# Shaping a nanobody against a Sphingomonadaceae toxin

The target was a toxin from Sphingomonadaceae: MPKIRLTVAARQDLIAIQDHGLEYFGLEAVRVHMQGFERIFALLRTHPAAGEARPDYGDGIRAFSHRPHRVLYHVGEQTILILRILHSAMDAPSALGRRP

The starting nanobody, numbered sequentially along its chain, was: QLQLVESGGGLVQAGGSLRLSCTASGFTYYMGWFRQGPGKEREFVASINGIDGSTYYADSVKGRFTISRDNAKNTLYLQMNSLKSEDTAVYYCATSDLLLLLPYLDEDNLYWGKGTRVTVSS

Co-folded model of the target and the binder:
Amino acid sequence: MPKIRLTVAARQDLIAIQDHGLEYFGLEAVRVHMQGFERIFALLRTHPAAGEARPDYGDGIRAFSHRPHRVLYHVGEQTILILRILHSAMDAPSALGRRP
Amino acid sequence: QLQLVESGGGLVQAGGSLRLSCTASGFTYYMGWFRQGPGKEREFVASINGIDGSTYYADSVKGRFTISRDNAKNTLYLQMNSLKSEDTAVYYCATSDLLLLLPYLDEDNLYWGKGTRVTVSS
Repeated sequence: MPKIRLTVAARQDLIAIQDHGLEYFGLEAVRVHMQGFERIFALLRTHPAAGEARPDYGDGIRAFSHRPHRVLYHVGEQTILILRILHSAMDAPSALGRRP
Repeated sequence: QLQLVESGGGLVQAGGSLRLSCTASGFTYYMGWFRQGPGKEREFVASINGIDGSTYYADSVKGRFTISRDNAKNTLYLQMNSLKSEDTAVYYCATSDLLLLLPYLDEDNLYWGKGTRVTVSS
């Protein structure tokens, strides 16, 4: 099975989500939300194409919803590269440094 | 910057026991042990969730090693029993500041200690 790999930006996104959740919603709510990300990462290891193809975000980019966030990822040969984890209101092309 | 300090390594005969310790300088959510044998890649050994205390073990050590944590001391322990020559390695304490399971994350996303050496003689 491929490994889940987080970019620096994706790790920072997760830390920000976790820190915000701890501050405003408490440990139990954050734990549940982070467990949702864990389930998605486990699913992507077995079903890499489970997310929606988003060529409008860039070549090979897929998105998987975990409201209010989206997991943006790319399928490699032996890795699932998690590019960003963005709030659904954020502009994904700007966050990925791409210009259509 | 989070700092991790391992201790408790040494030379031990096969069948013997050792207890490793790792003290963290700050709060951590997940902590775990990895090891690297001579000429081998670093491999996962065991992890513990600092919030709910759940544990996970590599198959090669299950039933012989026990991971535990003292939250008051921010200290992670690895009790190693029934040691084998194959357990000879540098043992590294590792942590994540994320509430995610360590076994399937890329190890580049972890914070690492300097390691403590364990040698198991036959």

All structures and effects on binding described here were computed, so they are plausible estimates and not measurements.

## The binder's CDR3 loop

Step 1 made the replacements Leu98His/Leu101Tyr in a binder that had no reliable placement on the target, and thus no assignable contacts. Predicted binding with this pair stayed put. The placement remained uncertain, and the starting sequence continued as the working design.

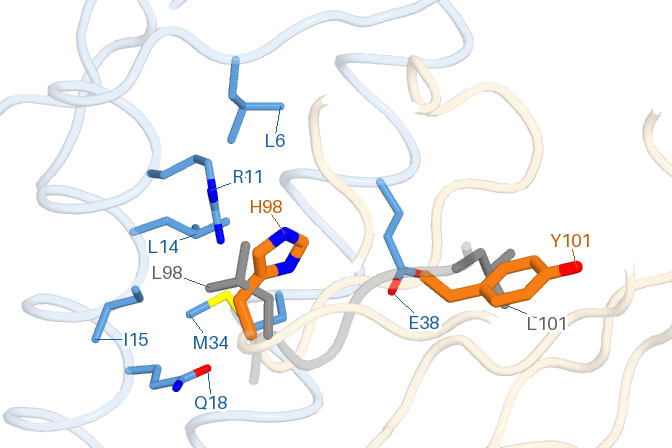
Leu98His/Leu101Tyr with target Leu14, Ile15, Met34 and Glu38, showing old side chains in gray, new ones in orange and target residues in blue. Only one of the repeated predictions is pictured each time, with dashes for its possible hydrogen bonds; a bond that most other predictions lack is treated as absent in the text.

Step 2 tried Ser96Asn/Asp108Asn, again at residues without known partners. The binder bearing them was predicted to perform like the working design. It still had no dependable position on the target, and the pair was set aside.

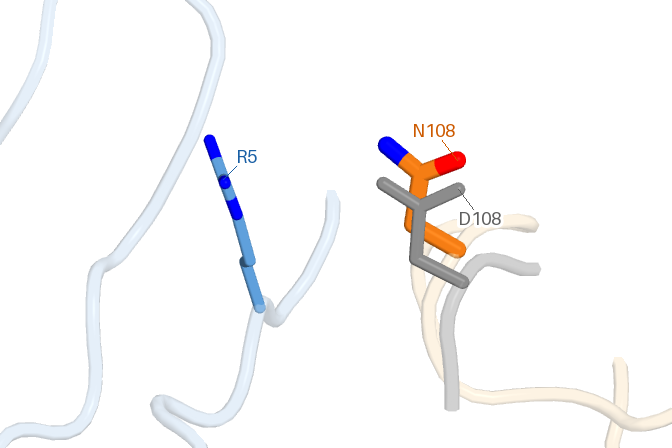
Asp108Asn with target Arg5.

Step 3 introduced Leu99Met, replacing a leucine whose contacts were likewise undefined. The expected effect on affinity was beneficial, and the replacement was kept. The binder now adopted a definite pose, in which Met99 made a backbone hydrogen bond to target Gln18 and lay against Gln18, Leu22, Leu27, Val30 and Met34. Methionine is longer and more flexible than leucine, which probably let it settle into this largely hydrophobic helical surface.

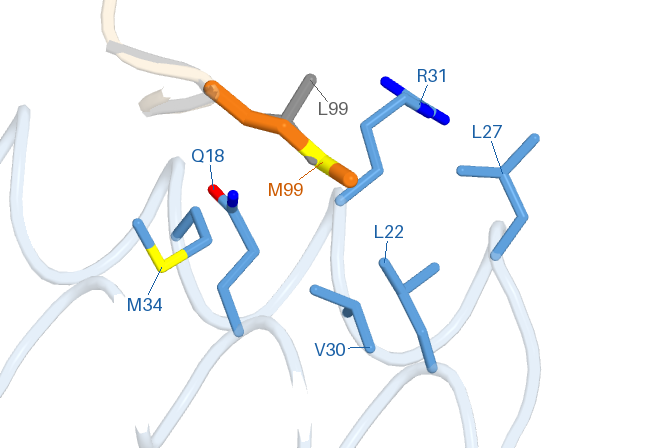
Leu99Met with target Gln18, Leu22, Leu27, Val30, Arg31 and Met34.

Step 4, Met99Leu/Leu100Ile, restored leucine at that site and altered its neighbor, which rested on target Met34 and Glu38. The variant showed reduced binding in the prediction and was dropped. The pose became uncertain again, consistent with a need for methionine, although isoleucine's branching near the backbone may have contributed.

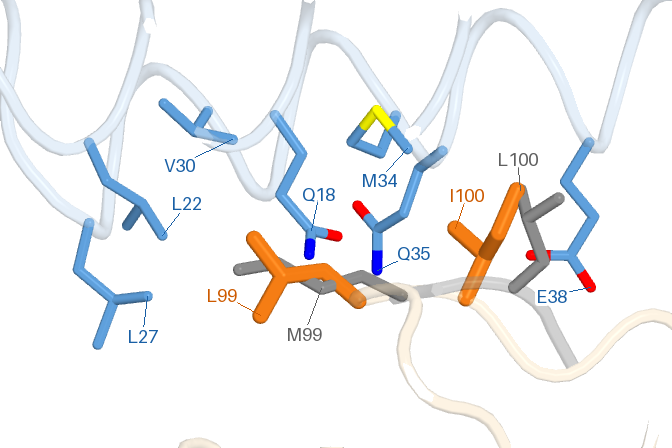
Met99Leu/Leu100Ile with target Gln18, Leu27, Met34 and Glu38.

## Around target Ile4 and Glu38

Step 5 was Ser96Arg/Tyr104Glu. Ser96 had grazed target Arg11, while Tyr104 lay against target Ile4 and Arg45. Modelled binding by the variant trailed that of the working design, and no reliable pose remained. Placing a positive charge near Arg11 and trading an aromatic ring for a carboxylate could each have been responsible.

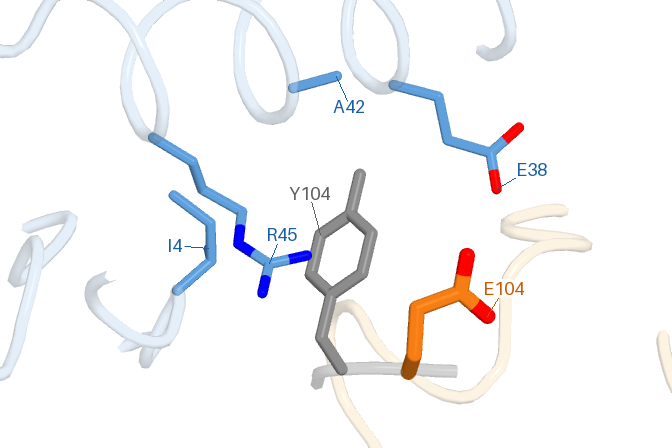
Tyr104Glu with target Ile4, Glu38, Ala42 and Arg45.

Step 6 made Leu101Arg/Pro103Ile, where Leu101 only brushed target Glu38 and Pro103 had no consistent partner. Predicted binding went up sharply, and both replacements entered the working design. Arg101 lay against Glu38 and formed a backbone hydrogen bond with it, while Ile103 found no lasting contact. Elsewhere, binder Asn109 traded a backbone hydrogen bond with target Arg11 for packing, and binder Asp97 and Leu105 left target Ile15 and Ile4, respectively. Arginine may suit the nearby acid, and removing proline may have freed the loop, but this step could not separate the two.

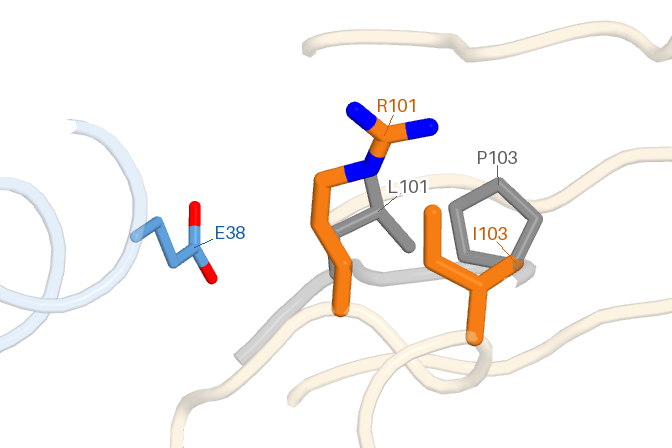
Leu101Arg/Pro103Ile with target Glu38.

Step 7, Met99Leu/Arg101Pro, changed that arginine along with the methionine, whose patch now included target Arg31. The binder bearing this pair was predicted to underperform the working design. Leu99 kept the backbone bond to target Gln18 but packed against only Arg31 and Met34, and Pro101 touched target Glu38 without a hydrogen bond. Either loss might explain the decline.

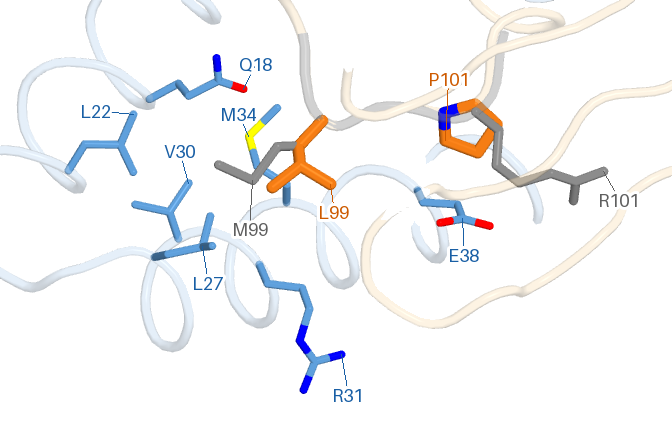
Met99Leu/Arg101Pro with target Gln18, Arg31, Met34 and Glu38.

Step 8 introduced Tyr104Trp/Glu107Asp. Tyr104 by then touched target Ile4, Glu38 and Phe41, and Glu107 had no stable contact. The computed effect on affinity was beneficial, so both were carried forward. Trp104 kept the tyrosine's partners and also reached target Ala42 and Arg45. Asp107 remained unengaged, but binder Asp106 gained a salt bridge to target Lys3. The larger ring plausibly covered more of the surface between strand and helix, though an indirect contribution from Asp107 could not be excluded.

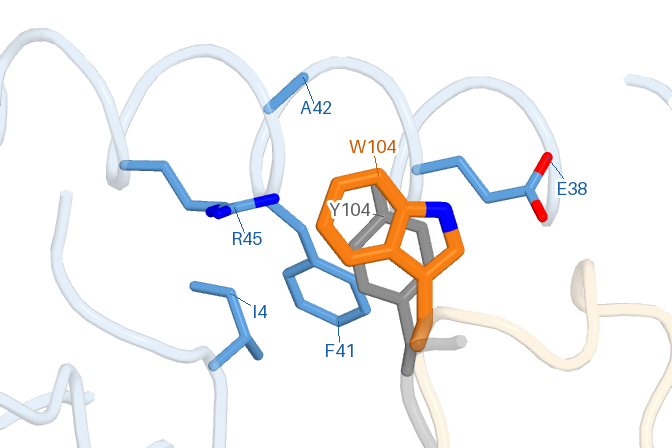
Tyr104Trp with target Ile4, Glu38, Phe41, Ala42 and Arg45.

Step 9 changed that ring alone, with Trp104Val. The variant showed reduced predicted binding. Val104 reached only target Glu38 and Phe41, while binder Met99 lost target Arg31 and binder Asp106 lost target Lys3. New salt bridges, from binder Arg101 to target Glu38 and binder Asp108 to target Arg5, apparently could not make up for a side chain too small to span the site.

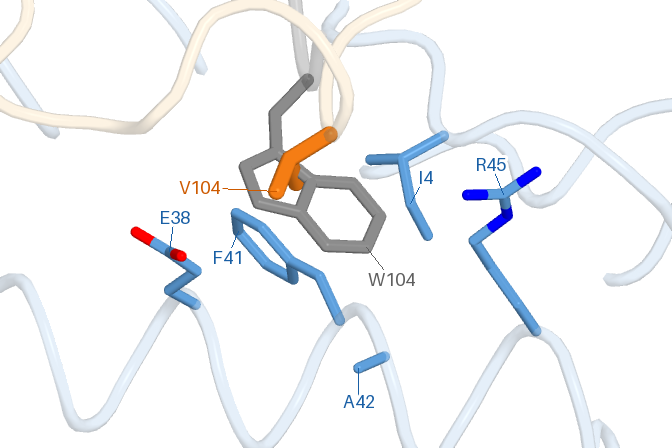
Trp104Val with target Ile4, Glu38, Phe41, Ala42 and Arg45.

## Target Arg11 and the helical face

Step 10, Asp97Asn, altered a residue that formed a salt bridge with target Arg11 and a backbone hydrogen bond with Gln18. Computed binding by the variant fell behind that of the working design. Asn97 kept the backbone bond but offered Arg11 only a hydrogen bond, and binder Asp106 lost its bridge to target Lys3. Because aspartate and asparagine are nearly the same shape, the negative charge was probably what mattered.

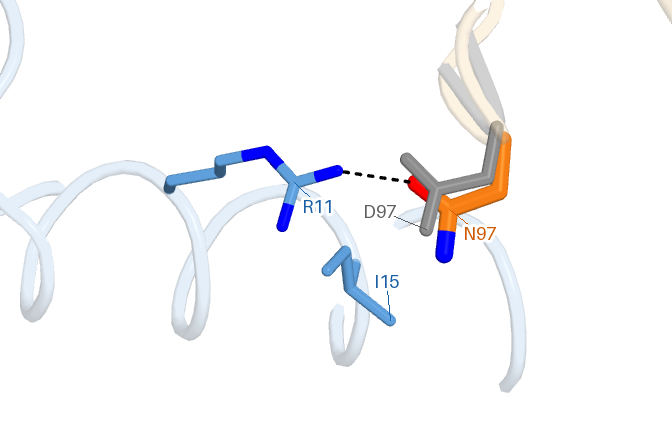
Asp97Asn with target Arg11 and Ile15.

Step 11, Asp97Ser/Trp104Val, replaced both that aspartate and the tryptophan lying between target Ile4 and Arg45. Predicted binding went down steeply. Ser97 retained only the backbone bond to target Gln18, Val104 merely skimmed the surface, and the bridge to target Lys3 disappeared. The drop exceeded that with Trp104Val alone, again suggesting that position 97 needed its charge.

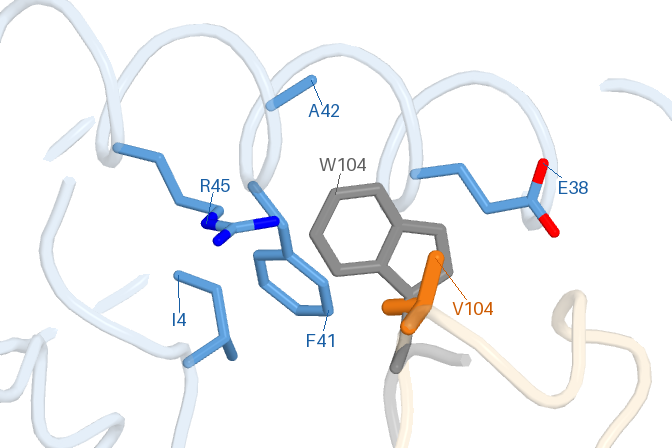
Trp104Val with target Ile4, Glu38, Phe41, Ala42 and Arg45.

Step 12 repeated Met99Leu/Arg101Pro, now with Trp104 and Asp107 present. Met99 still occupied its hydrophobic patch, and Arg101 still bonded to target Glu38. The resulting binder was predicted to underperform the working design by a wide margin. Leu99 kept its backbone bond but packed against only target Met34, Pro101 lacked the hydrogen bond, and binder Asp52 lost a salt bridge to target Arg31. A new hydrogen bond from Trp104 to Glu38 seemed insufficient compensation.

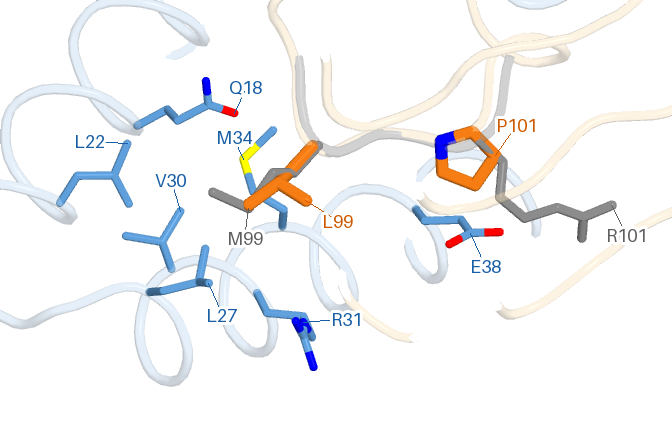
Met99Leu/Arg101Pro with target Leu22, Leu27, Arg31, Met34 and Glu38.

Step 13 was Ile103Arg/Trp104Tyr, changing an isoleucine with no regular partner and the ring spanning target Ile4, Glu38, Phe41, Ala42 and Arg45. The expected effect on affinity was strongly detrimental. Tyr104 touched only Glu38, and the binder also lost its Met99 contact with target Arg31 and its bridge to Lys3. Tyrosine had reached further beside Ile103, so Arg103 may have disturbed the loop.

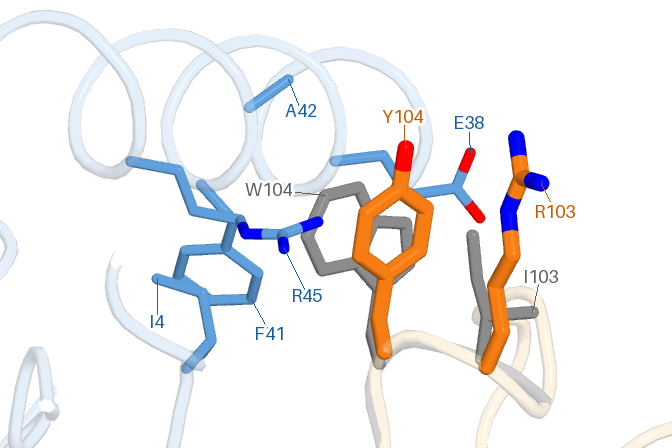
Ile103Arg/Trp104Tyr with target Ile4, Glu38, Phe41, Ala42 and Arg45.

Step 14 made Leu100Asn/Asn109Met. Leu100 had rested on target Met34 and Glu38, and Asn109 on target Arg11. The variant showed greatly reduced modelled binding and could no longer be placed reliably. A polar amide is probably a poor substitute for leucine beside Met34, but the share due to Met109 was unknown.

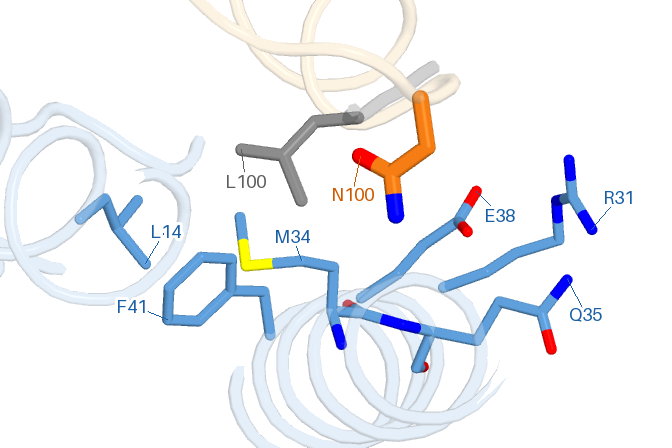
Leu100Asn with target Leu14, Met34, Glu38 and Phe41.

## The edges at target Leu27 and Lys3

Step 15, Tyr29Gly/Ile51Leu, involved the binder's other two recognition loops. Tyr29 lightly touched target Gln18, Leu22 and Leu27, and Ile51 sat against Leu27. Predicted binding by the variant trailed far behind that of the working design. Gly29 made no lasting contact, Leu51 still met Leu27, and binder Met99 lost target Met34. These modest changes did not readily explain so large a drop, though glycine may have loosened its loop.

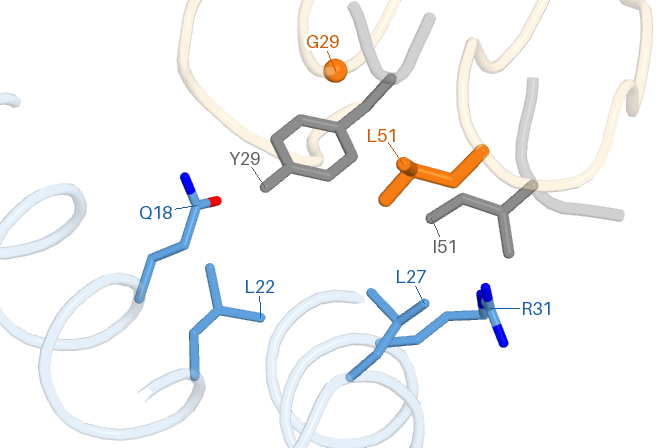
Tyr29Gly/Ile51Leu with target Gln18, Leu22, Leu27 and Arg31.

Step 16, Tyr29Ile/Asp106Tyr, changed the same tyrosine and an aspartate that formed salt bridges with target Lys3 and Arg5. Computed binding went down markedly. Ile29 had no steady partner, and Tyr106 lay on target Ile4, Glu38 and Phe41. Binder Trp104 lost its packing against Ile4 and Glu38, as did Arg101 against Glu38. Although contacts formed elsewhere, the new ring seemed to compete for the tryptophan's site while giving up the salt bridges. Ile29 may also have been costly.

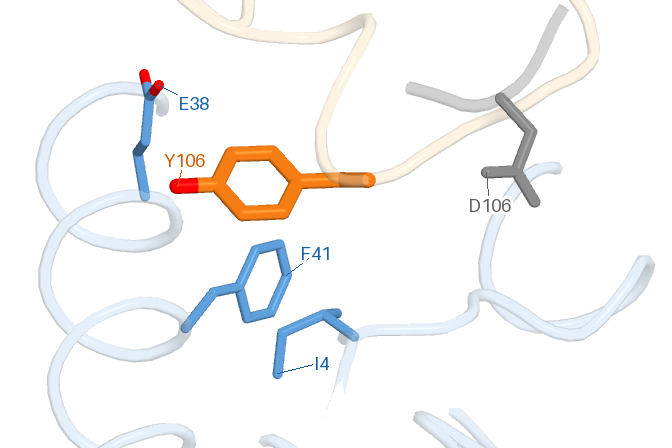
Asp106Tyr with target Ile4, Glu38 and Phe41, the old binder superimposed on the new pose.

## The helices from target Leu14 to Glu38

Step 17 made Arg101Pro alone, at the residue packed against and hydrogen-bonded to target Glu38. The binder bearing it was predicted to underperform the working design. Pro101 kept the packing but lost the bond, probably because proline has no backbone NH to donate, though Trp104 gained a hydrogen bond to Glu38. The milder decline than in step 12 implied that Met99Leu had added a cost of its own.

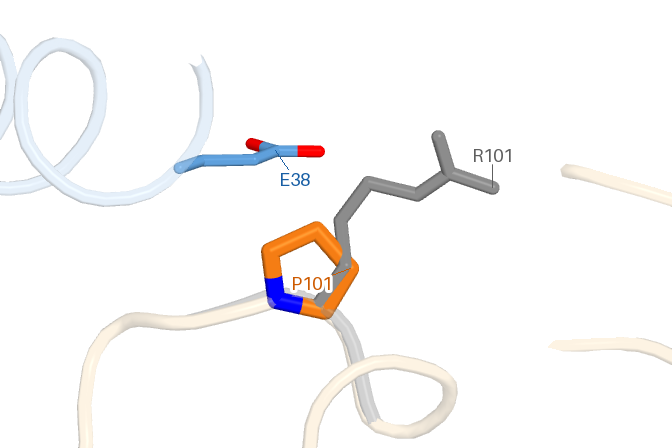
Arg101Pro with target Glu38.

Step 18, Leu98Tyr, replaced a leucine nestled against target Leu14 and Ile15. The variant showed much reduced binding in the prediction. Tyr98 retained only Ile15, and the salt bridge to target Arg11 passed from binder Asp97 to Asp106. Binder Ile51 and Trp104 also lost target Leu27 and Ala42, respectively. Such scattered changes suggested that the ring was too bulky and shifted the binder.

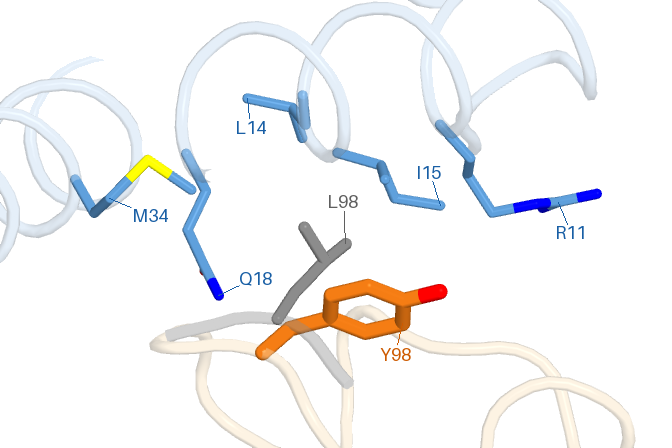
Leu98Tyr with target Arg11, Leu14, Ile15, Gln18 and Met34.

Step 19, Met99Asn/Arg101Leu, changed the methionine in the hydrophobic patch and the arginine beside target Glu38. Modelled binding by the variant fell far short of that of the working design. Asn99 kept its backbone bond to target Gln18 but lost all its packing, while binder Tyr29 settled against Gln18. Leu101 preserved both kinds of contact with Glu38, making the short, polar asparagine the likelier cause, although the lost positive charge could also have mattered.

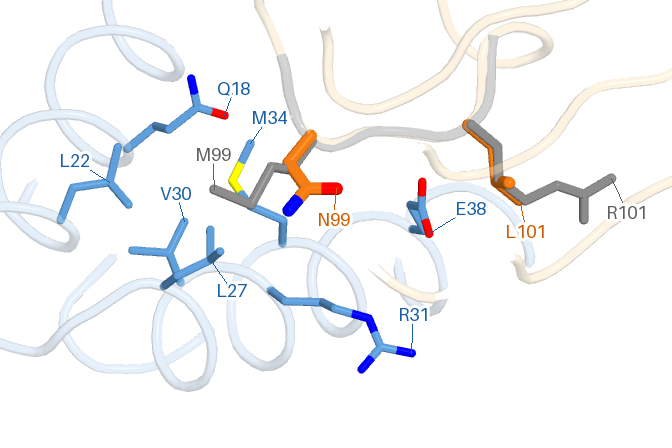
Met99Asn/Arg101Leu with target Gln18, Leu22, Leu27, Met34 and Glu38.

## The whole interface

The best design was the one reached in step 8, carrying Leu99Met/Leu101Arg/Pro103Ile/Tyr104Trp/Glu107Asp. It had a confidently modelled interface and was predicted to bind far better than the starting nanobody.

Its sequence was: QLQLVESGGGLVQAGGSLRLSCTASGFTYYMGWFRQGPGKEREFVASINGIDGSTYYADSVKGRFTISRDNAKNTLYLQMNSLKSEDTAVYYCATSDLMLRLIWLDDDNLYWGKGTRVTVSS

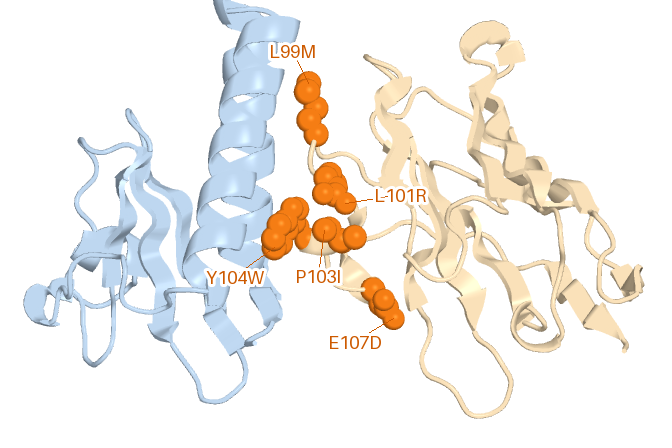
The final complex, with the target in pale blue, the binder in pale orange and side chains that differ from the start as orange spheres.

The predictions favored a hydrophobic center built on CDR3. Position 99 was best served by a long, flexible methionine among target Leu22, Leu27, Val30 and Met34. It was flanked by Leu98 against target Leu14 and Ile15, and by Leu100 against target Met34 and Glu38. Position 104 favored a broad aromatic side chain, with tryptophan reaching from target Ile4 to Arg45. Position 101 favored a residue able to keep the backbone bond to Glu38, and arginine there did well together with Ile103.

Around this center, the favored design met the target's positive charges with aspartates: Asp97 with Arg11, Asp106 with Lys3 and Arg5, and Asp52 with Arg31. Of these, only Asp97 was tested alone.

Single replacements argued against a neutral residue at 97, a bulky ring at 98, leucine at 99, proline at 101 and a small side chain at 104. With less certainty, paired replacements argued against asparagine at 99 or 100, arginine at 103, an aromatic residue at 106 and the removal of Tyr29.